Side-chain swaps in a minibinder against a universal stress protein

The starting design is a 77-residue minibinder that lays its first strand alongside a strand of the target, a universal stress protein from Planctomycetota, and rests its second helix against a neighbouring target helix.

Target sequence: MFQILRILYATDFSSYSNQAYFHAVAIAERTGAELVICHVYQPKQGRDSEYWREQLEQIRPNNAAIPIQHVLLEGDPADEIVRYATEANMNMLVIGTHGRSGVDRLMMGSVAERILRDSPCSVLVVKLPKGVSTPIRTQRETATAH

Starting binder: QKLSEAYLFLKTKDGGSFKIRFKEDQSFKEQKRIAKKIKKKAKKALKKSDGDEKILLEVLLEFIDDIEEELDELEKQ

Folding the sequences together gives this model.
Amino acid sequence: MFQILRILYATDFSSYSNQAYFHAVAIAERTGAELVICHVYQPKQGRDSEYWREQLEQIRPNNAAIPIQHVLLEGDPADEIVRYATEANMNMLVIGTHGRSGVDRLMMGSVAERILRDSPCSVLVVKLPKGVSTPIRTQRETATAH
Amino acid sequence: QKLSEAYLFLKTKDGGSFKIRFKEDQSFKEQKRIAKKIKKKAKKALKKSDGDEKILLEVLLEFIDDIEEELDELEKQ
């Protein structure tokens, strides 16, 4: 029987990643799954792991009944997400496509494409234009309130 | 005045695939047709599904409804 017990939501803190967050929360609420919230840190980005951990810890669903875990990973985003999903027995991945850079083009981001190819489980990829119904500010304000 | 590059892709472990991708030069009519096609495919899969696959497809259908609603709002402008 297909069951969703653990959902991995990966954020790069872009608007596209945060749009995907709402769907991850909705799935977790309806299945009772644990929501694992992760970020893949790359040391050469100019911010240290403590900074990213602090940003990550602010992401919390309004529904406190959803079991959550925050996980900071280090390395190549696609490789680390696939590795963690395999080793931690994730049943589903939820990711946004294309980060904050010039990847707003019509092509799927290379990270999302690699995850779709190599994922051990079901994958939901979400990208919506700015101004469509999933406001990032609402999620950050909610996360900050904790 | 159109949804520029809205993208939704769901790939299930059992091989189901549901993709909505809009291009900037598509009319609202074309974008609505794409959404309806994928909605119909998802509804057909929902009838065969059970357990958490059913929940996943229900969430997908709600997301497609949100896209259709946004297309309608933008068309009114």

Binder Y7, F9 and K11 form backbone hydrogen bonds with target K127, V125 and V123, respectively. The binder's second helix runs from target F2 past I27 and R30 to V132. Every structure and every effect on binding here comes from computation, not from an experiment. Each mutant is compared with the parent, meaning the best design so far.

The first mutant swaps R to Y at position 21, and the predicted change in binding is essentially none. On the binder's second strand, R21 only grazes target L106 and M107, and the tyrosine finds no lasting contact. There seems to be little here to gain or lose.

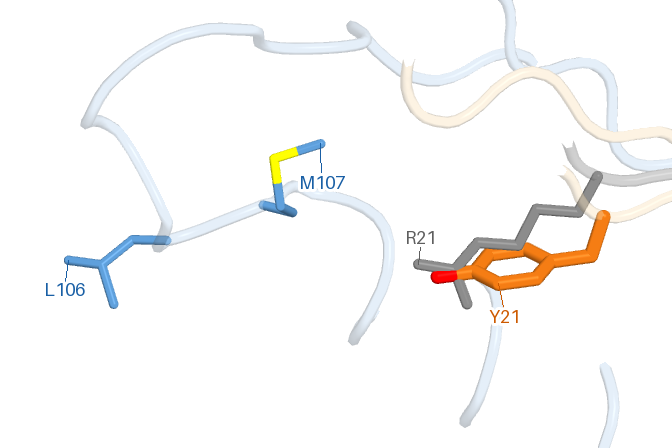
R to Y at position 21 near target L106 and M107, with the old side chain gray, the new one orange and target residues blue. Here and below, any dashes link polar atoms that lie close in one sampled model; a bond that most other predictions lack is treated as absent in the text.

With K to Y at position 11, predicted affinity matches the parent's. This first-strand residue keeps its backbone hydrogen bond with target V123, adds one to S122 and leans on L116. The additions bring no clear benefit.

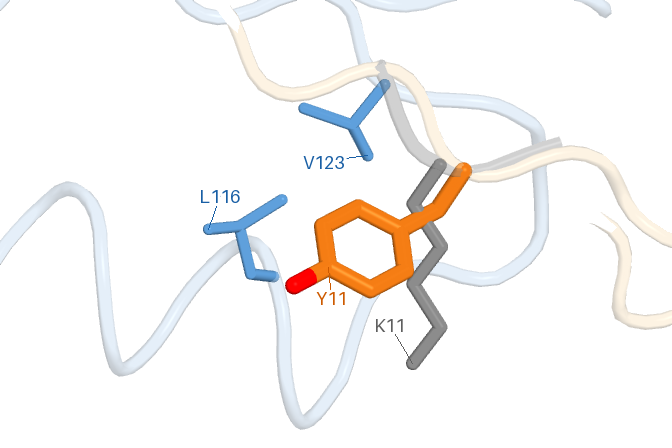
K to Y at position 11, with target L116 and V123.

Following K to P at position 11, the target is expected to be bound far worse than by the parent. Where lysine pairs with target V123, the proline mutant cannot be placed reliably at all. Proline lacks an amide hydrogen and constrains the backbone, so it probably disrupts the strand pairing.

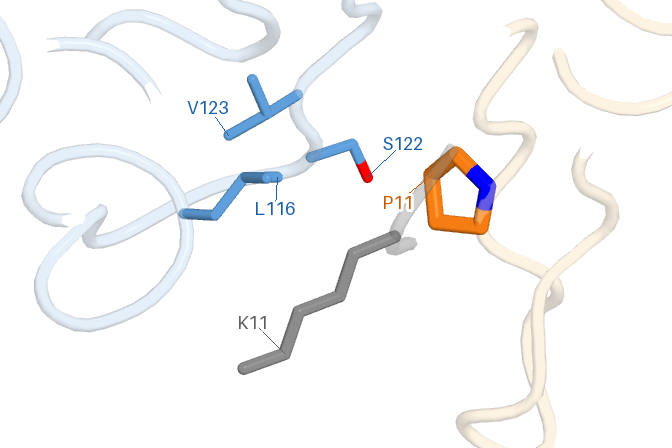
K to P at position 11, with target L116, S122 and V123.

Against the parent, E to Q at position 70 likely ties on predicted binding. Both side chains touch target V132 from the second helix. The binder moves somewhat, bringing its L74 to V132 too, and the negative charge appears dispensable.

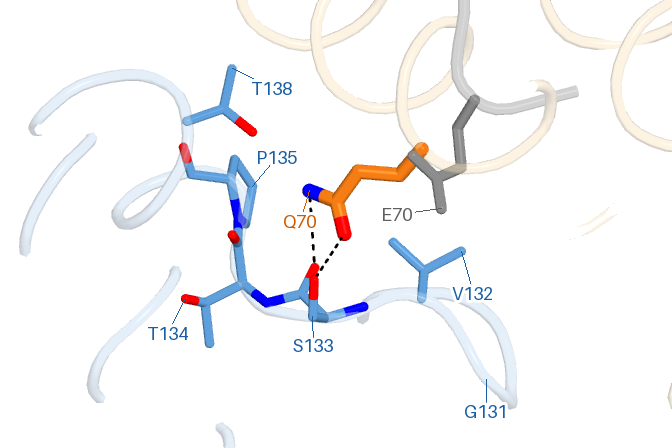
E to Q at position 70, with the target stretch from G131 to P135.

For I to V at position 55, computed binding is about unchanged. Valine is one carbon smaller but still reaches target R30 and T31 from the second helix, which is apparently enough.

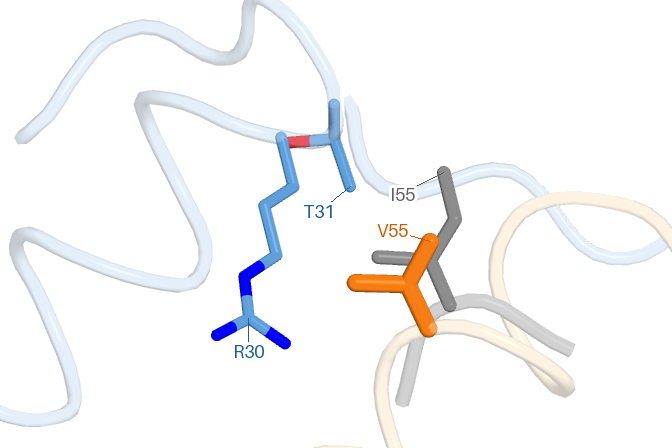
I to V at position 55, with target R30 and T31.

The mutant with D to H at position 52 has a modelled affinity level with the parent's. Like aspartate, histidine at this helix position nestles among target F2, Q3, I4 and T31 and hydrogen-bonds to the I4 backbone. That bond may matter more than the charge.

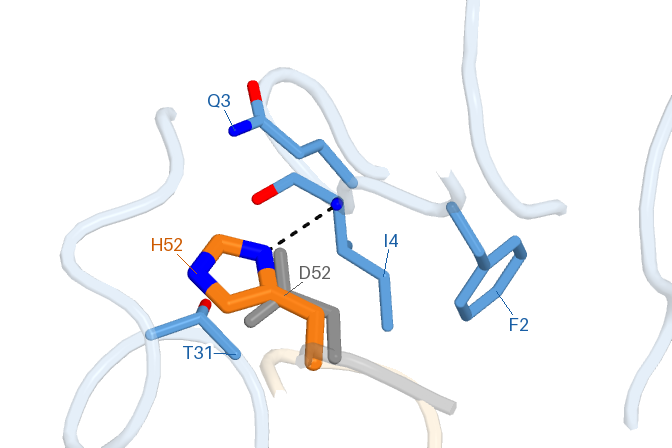
D to H at position 52, with target F2, Q3, I4 and T31.

After K to I at position 11, the target is predicted to be bound about as well as by the parent. The binder resettles, trading the backbone bond with target V123 for one to S122. Lysine, tyrosine and isoleucine all serve here, which suggests that the position mainly needs a backbone suited to a strand.

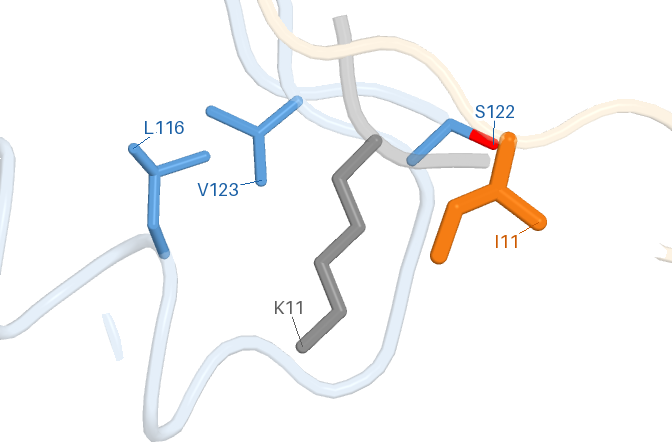
K to I at position 11, with target L116, S122 and V123.

Against the parent, V to A at position 59 is predicted to lose on binding. Valine in the second helix touches target I27 and R30, while alanine reaches only I27. The binder slips: its K11 and K13 gain contacts with target S122 and F2, but its Y7 and F9 lose their backbone bonds with K127 and V125. Valine's bulk probably seats the helix in a way that keeps the strands paired.

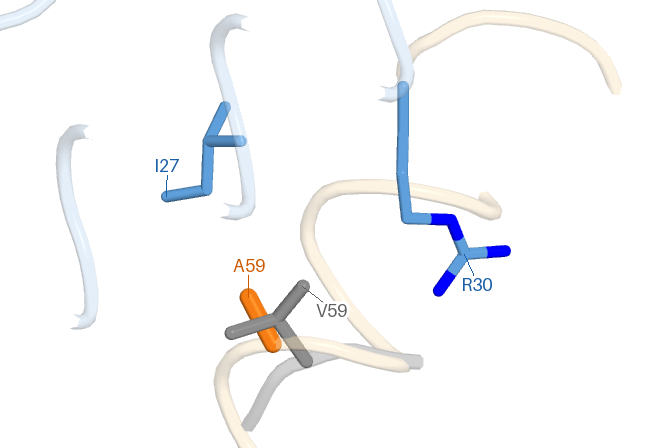
V to A at position 59, with target I27 and R30.

For E to D at position 62, the predicted change in binding is negligible. The shorter acid gives up the second helix's salt bridge with target R30, only brushing it as the binder moves. That bridge seems to contribute little, perhaps because water competes for the charges.

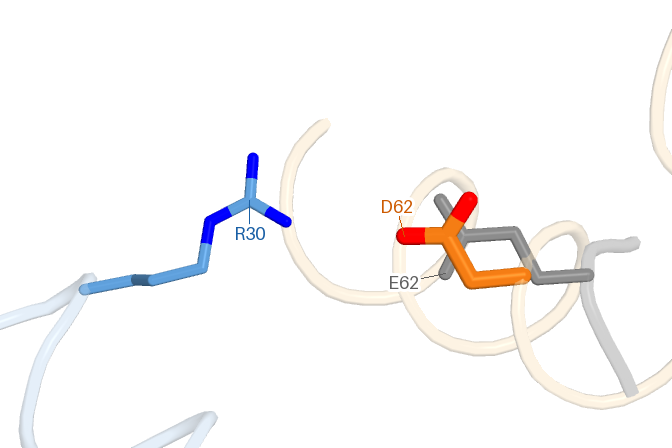
E to D at position 62, with target R30.

With E to F at position 70, computed affinity stays at the parent's level. The ring keeps target V132 and adds P129, but extra nonpolar contact with this loop brings no evident reward.

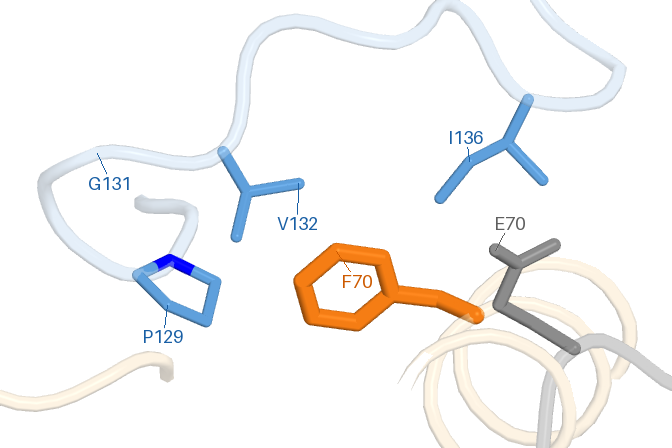
E to F at position 70, with target P129, G131, V132 and I136.

Following E to L at position 53, the target is expected to be bound better than by the parent. Both residues meet target F2 from the second helix, but leucine is plausibly a better partner for an aromatic ring than a charged side chain is. Binder T12 also reaches F2 now, and binder L56 reaches target I27. This mutant becomes the parent.

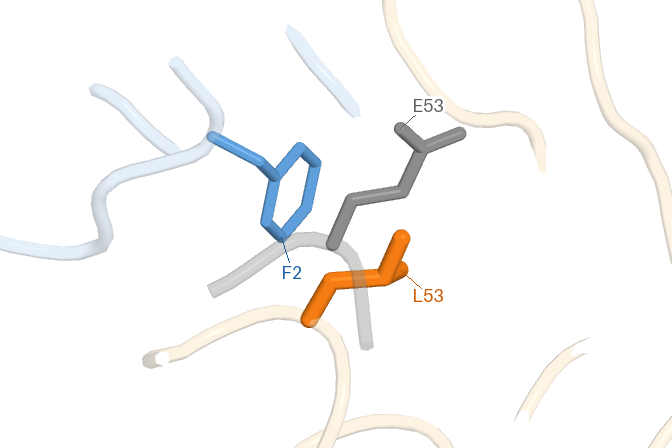
E to L at position 53, with target F2.

Against that parent, L to M at position 8 is predicted to win on binding by a large margin. Old and new side chains both lie against target L124 from the first strand. Elsewhere, binder D66 gains target I136 and binder E70 loses V132. Flexible methionine may fit more comfortably, but the contacts do not explain so large an effect. The swap is kept alongside L53.

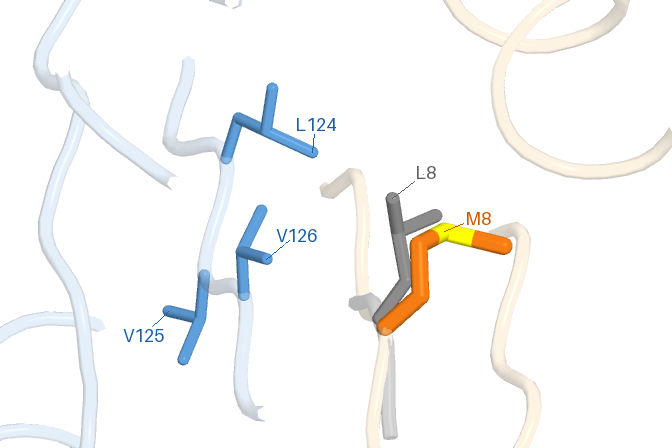
L to M at position 8, with target L124, V125 and V126.

For T to L at position 12, the predicted change in binding is an increase. Threonine, in the first strand, makes only glancing contact with target F2 and S122. Leucine settles against F2, probably extending the nonpolar cluster with binder L53. Binder K13 gains target C121 and E70 regains V132, while Y7 loses its packing against K127 and D66 leaves I136. The parent now carries M8, L12 and L53.

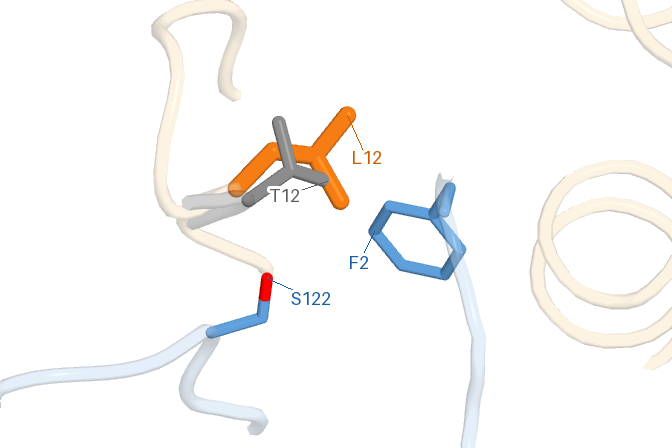
T to L at position 12, with target F2 and S122.

The mutant with L to N at position 10 has a predicted affinity far below the parent's. Leucine rests on target L124 from within the paired strand, whereas asparagine only skims M92, S122 and V123. The binder moves and its F63 loses target V126, and contacts gained by its M8, K11 and F22 do not compensate. A polar amide probably suits this greasy surface poorly.

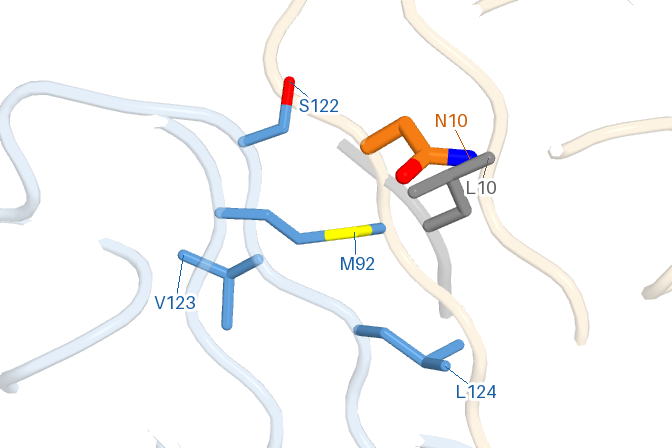
L to N at position 10, with target M92, S122, V123 and L124.

After E to R at position 70, the target is expected to be bound as well as by the parent. Arginine loosens the contact with target V132, only brushing it and G131, while binder M8 firms up against L124. Acidic, neutral, aromatic and basic residues have all proved interchangeable here in the models.

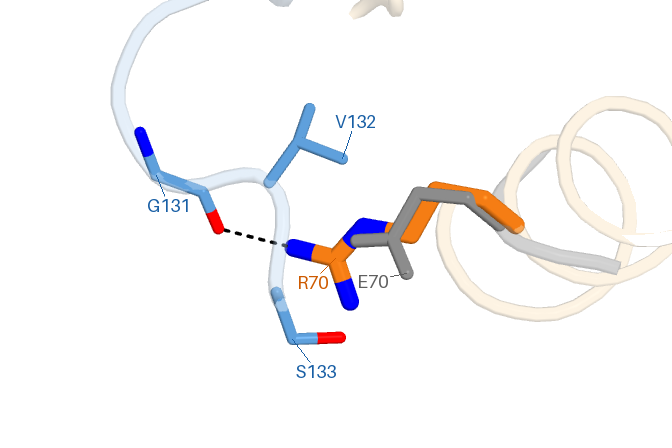
E to R at position 70, with target G131, V132 and S133.

Against the parent, K to L at position 13 likely loses on computed binding. In the loop after the first strand, leucine retains the contact with target C121 and the backbone bond to S122. It also adds P120, and binder D52 picks up target F2. These contacts do not account for the loss, though the loop may prefer a polar side chain.

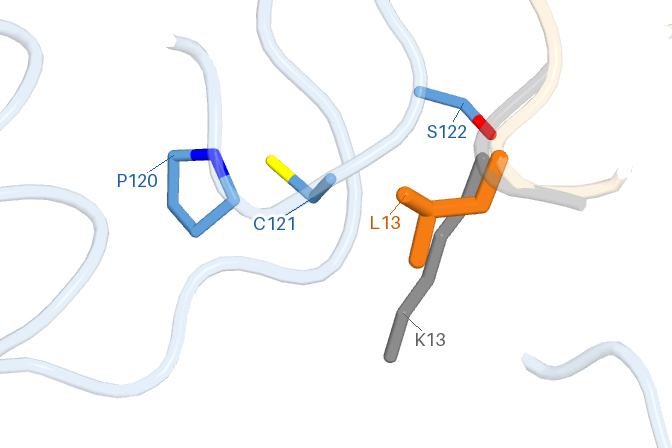
K to L at position 13, with target P120, C121 and S122.

For L to D at position 12, the predicted change in binding is a large decrease. Aspartate hydrogen-bonds to target S122 but abandons F2. Binder A6, Y7 and M8 gain contacts with target P129, K127 and H23 without making up the difference. As with threonine, the likely shortcoming is poor cover for F2, here compounded by a charge beside a nonpolar cluster.

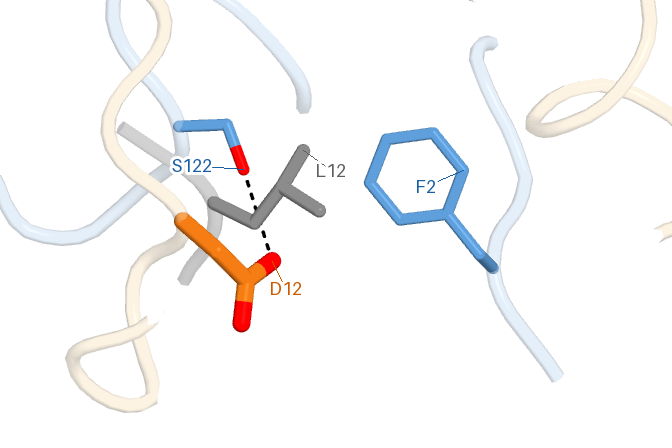
L to D at position 12, with target F2 and S122.

The best design overall combines E to L at position 53, L to M at position 8 and T to L at position 12. It is predicted to bind far better than the starting design, with a confidently modelled interface.

Final binder: QKLSEAYMFLKLKDGGSFKIRFKEDQSFKEQKRIAKKIKKKAKKALKKSDGDLKILLEVLLEFIDDIEEELDELEKQ

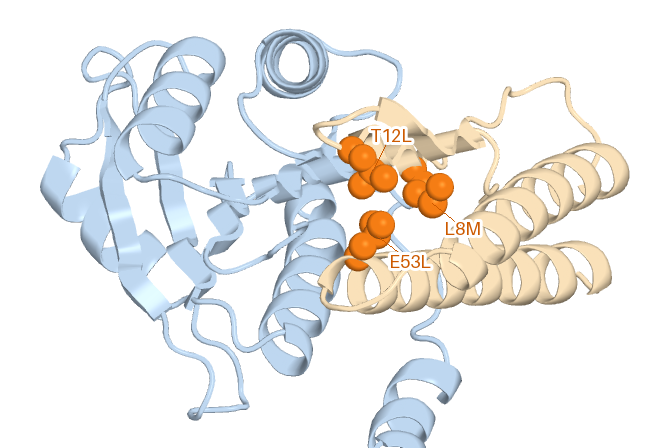
The whole final complex, with the target pale blue, the binder pale orange and side chains that differ from the start as orange spheres.

The predictions favor a binder that pairs its backbone with target V123, V125 and K127 through positions 11, 9 and 7, and covers the nearby nonpolar surface. That means leucine at binder position 10 against target L124, leucines at 12 and 53 around F2, and valine rather than alanine at 59 against I27 and R30. Methionine is preferred to leucine at 8, and lysine to leucine at 13, for reasons the contacts leave open. Binder positions 21, 52, 55, 62 and 70 tolerate the swaps tried, and neither the salt bridge with target R30 nor extra contact near V132 appears decisive. The models argue most strongly against proline in the paired strand at 11, and against small polar or charged side chains in place of the leucines at 10 and 12.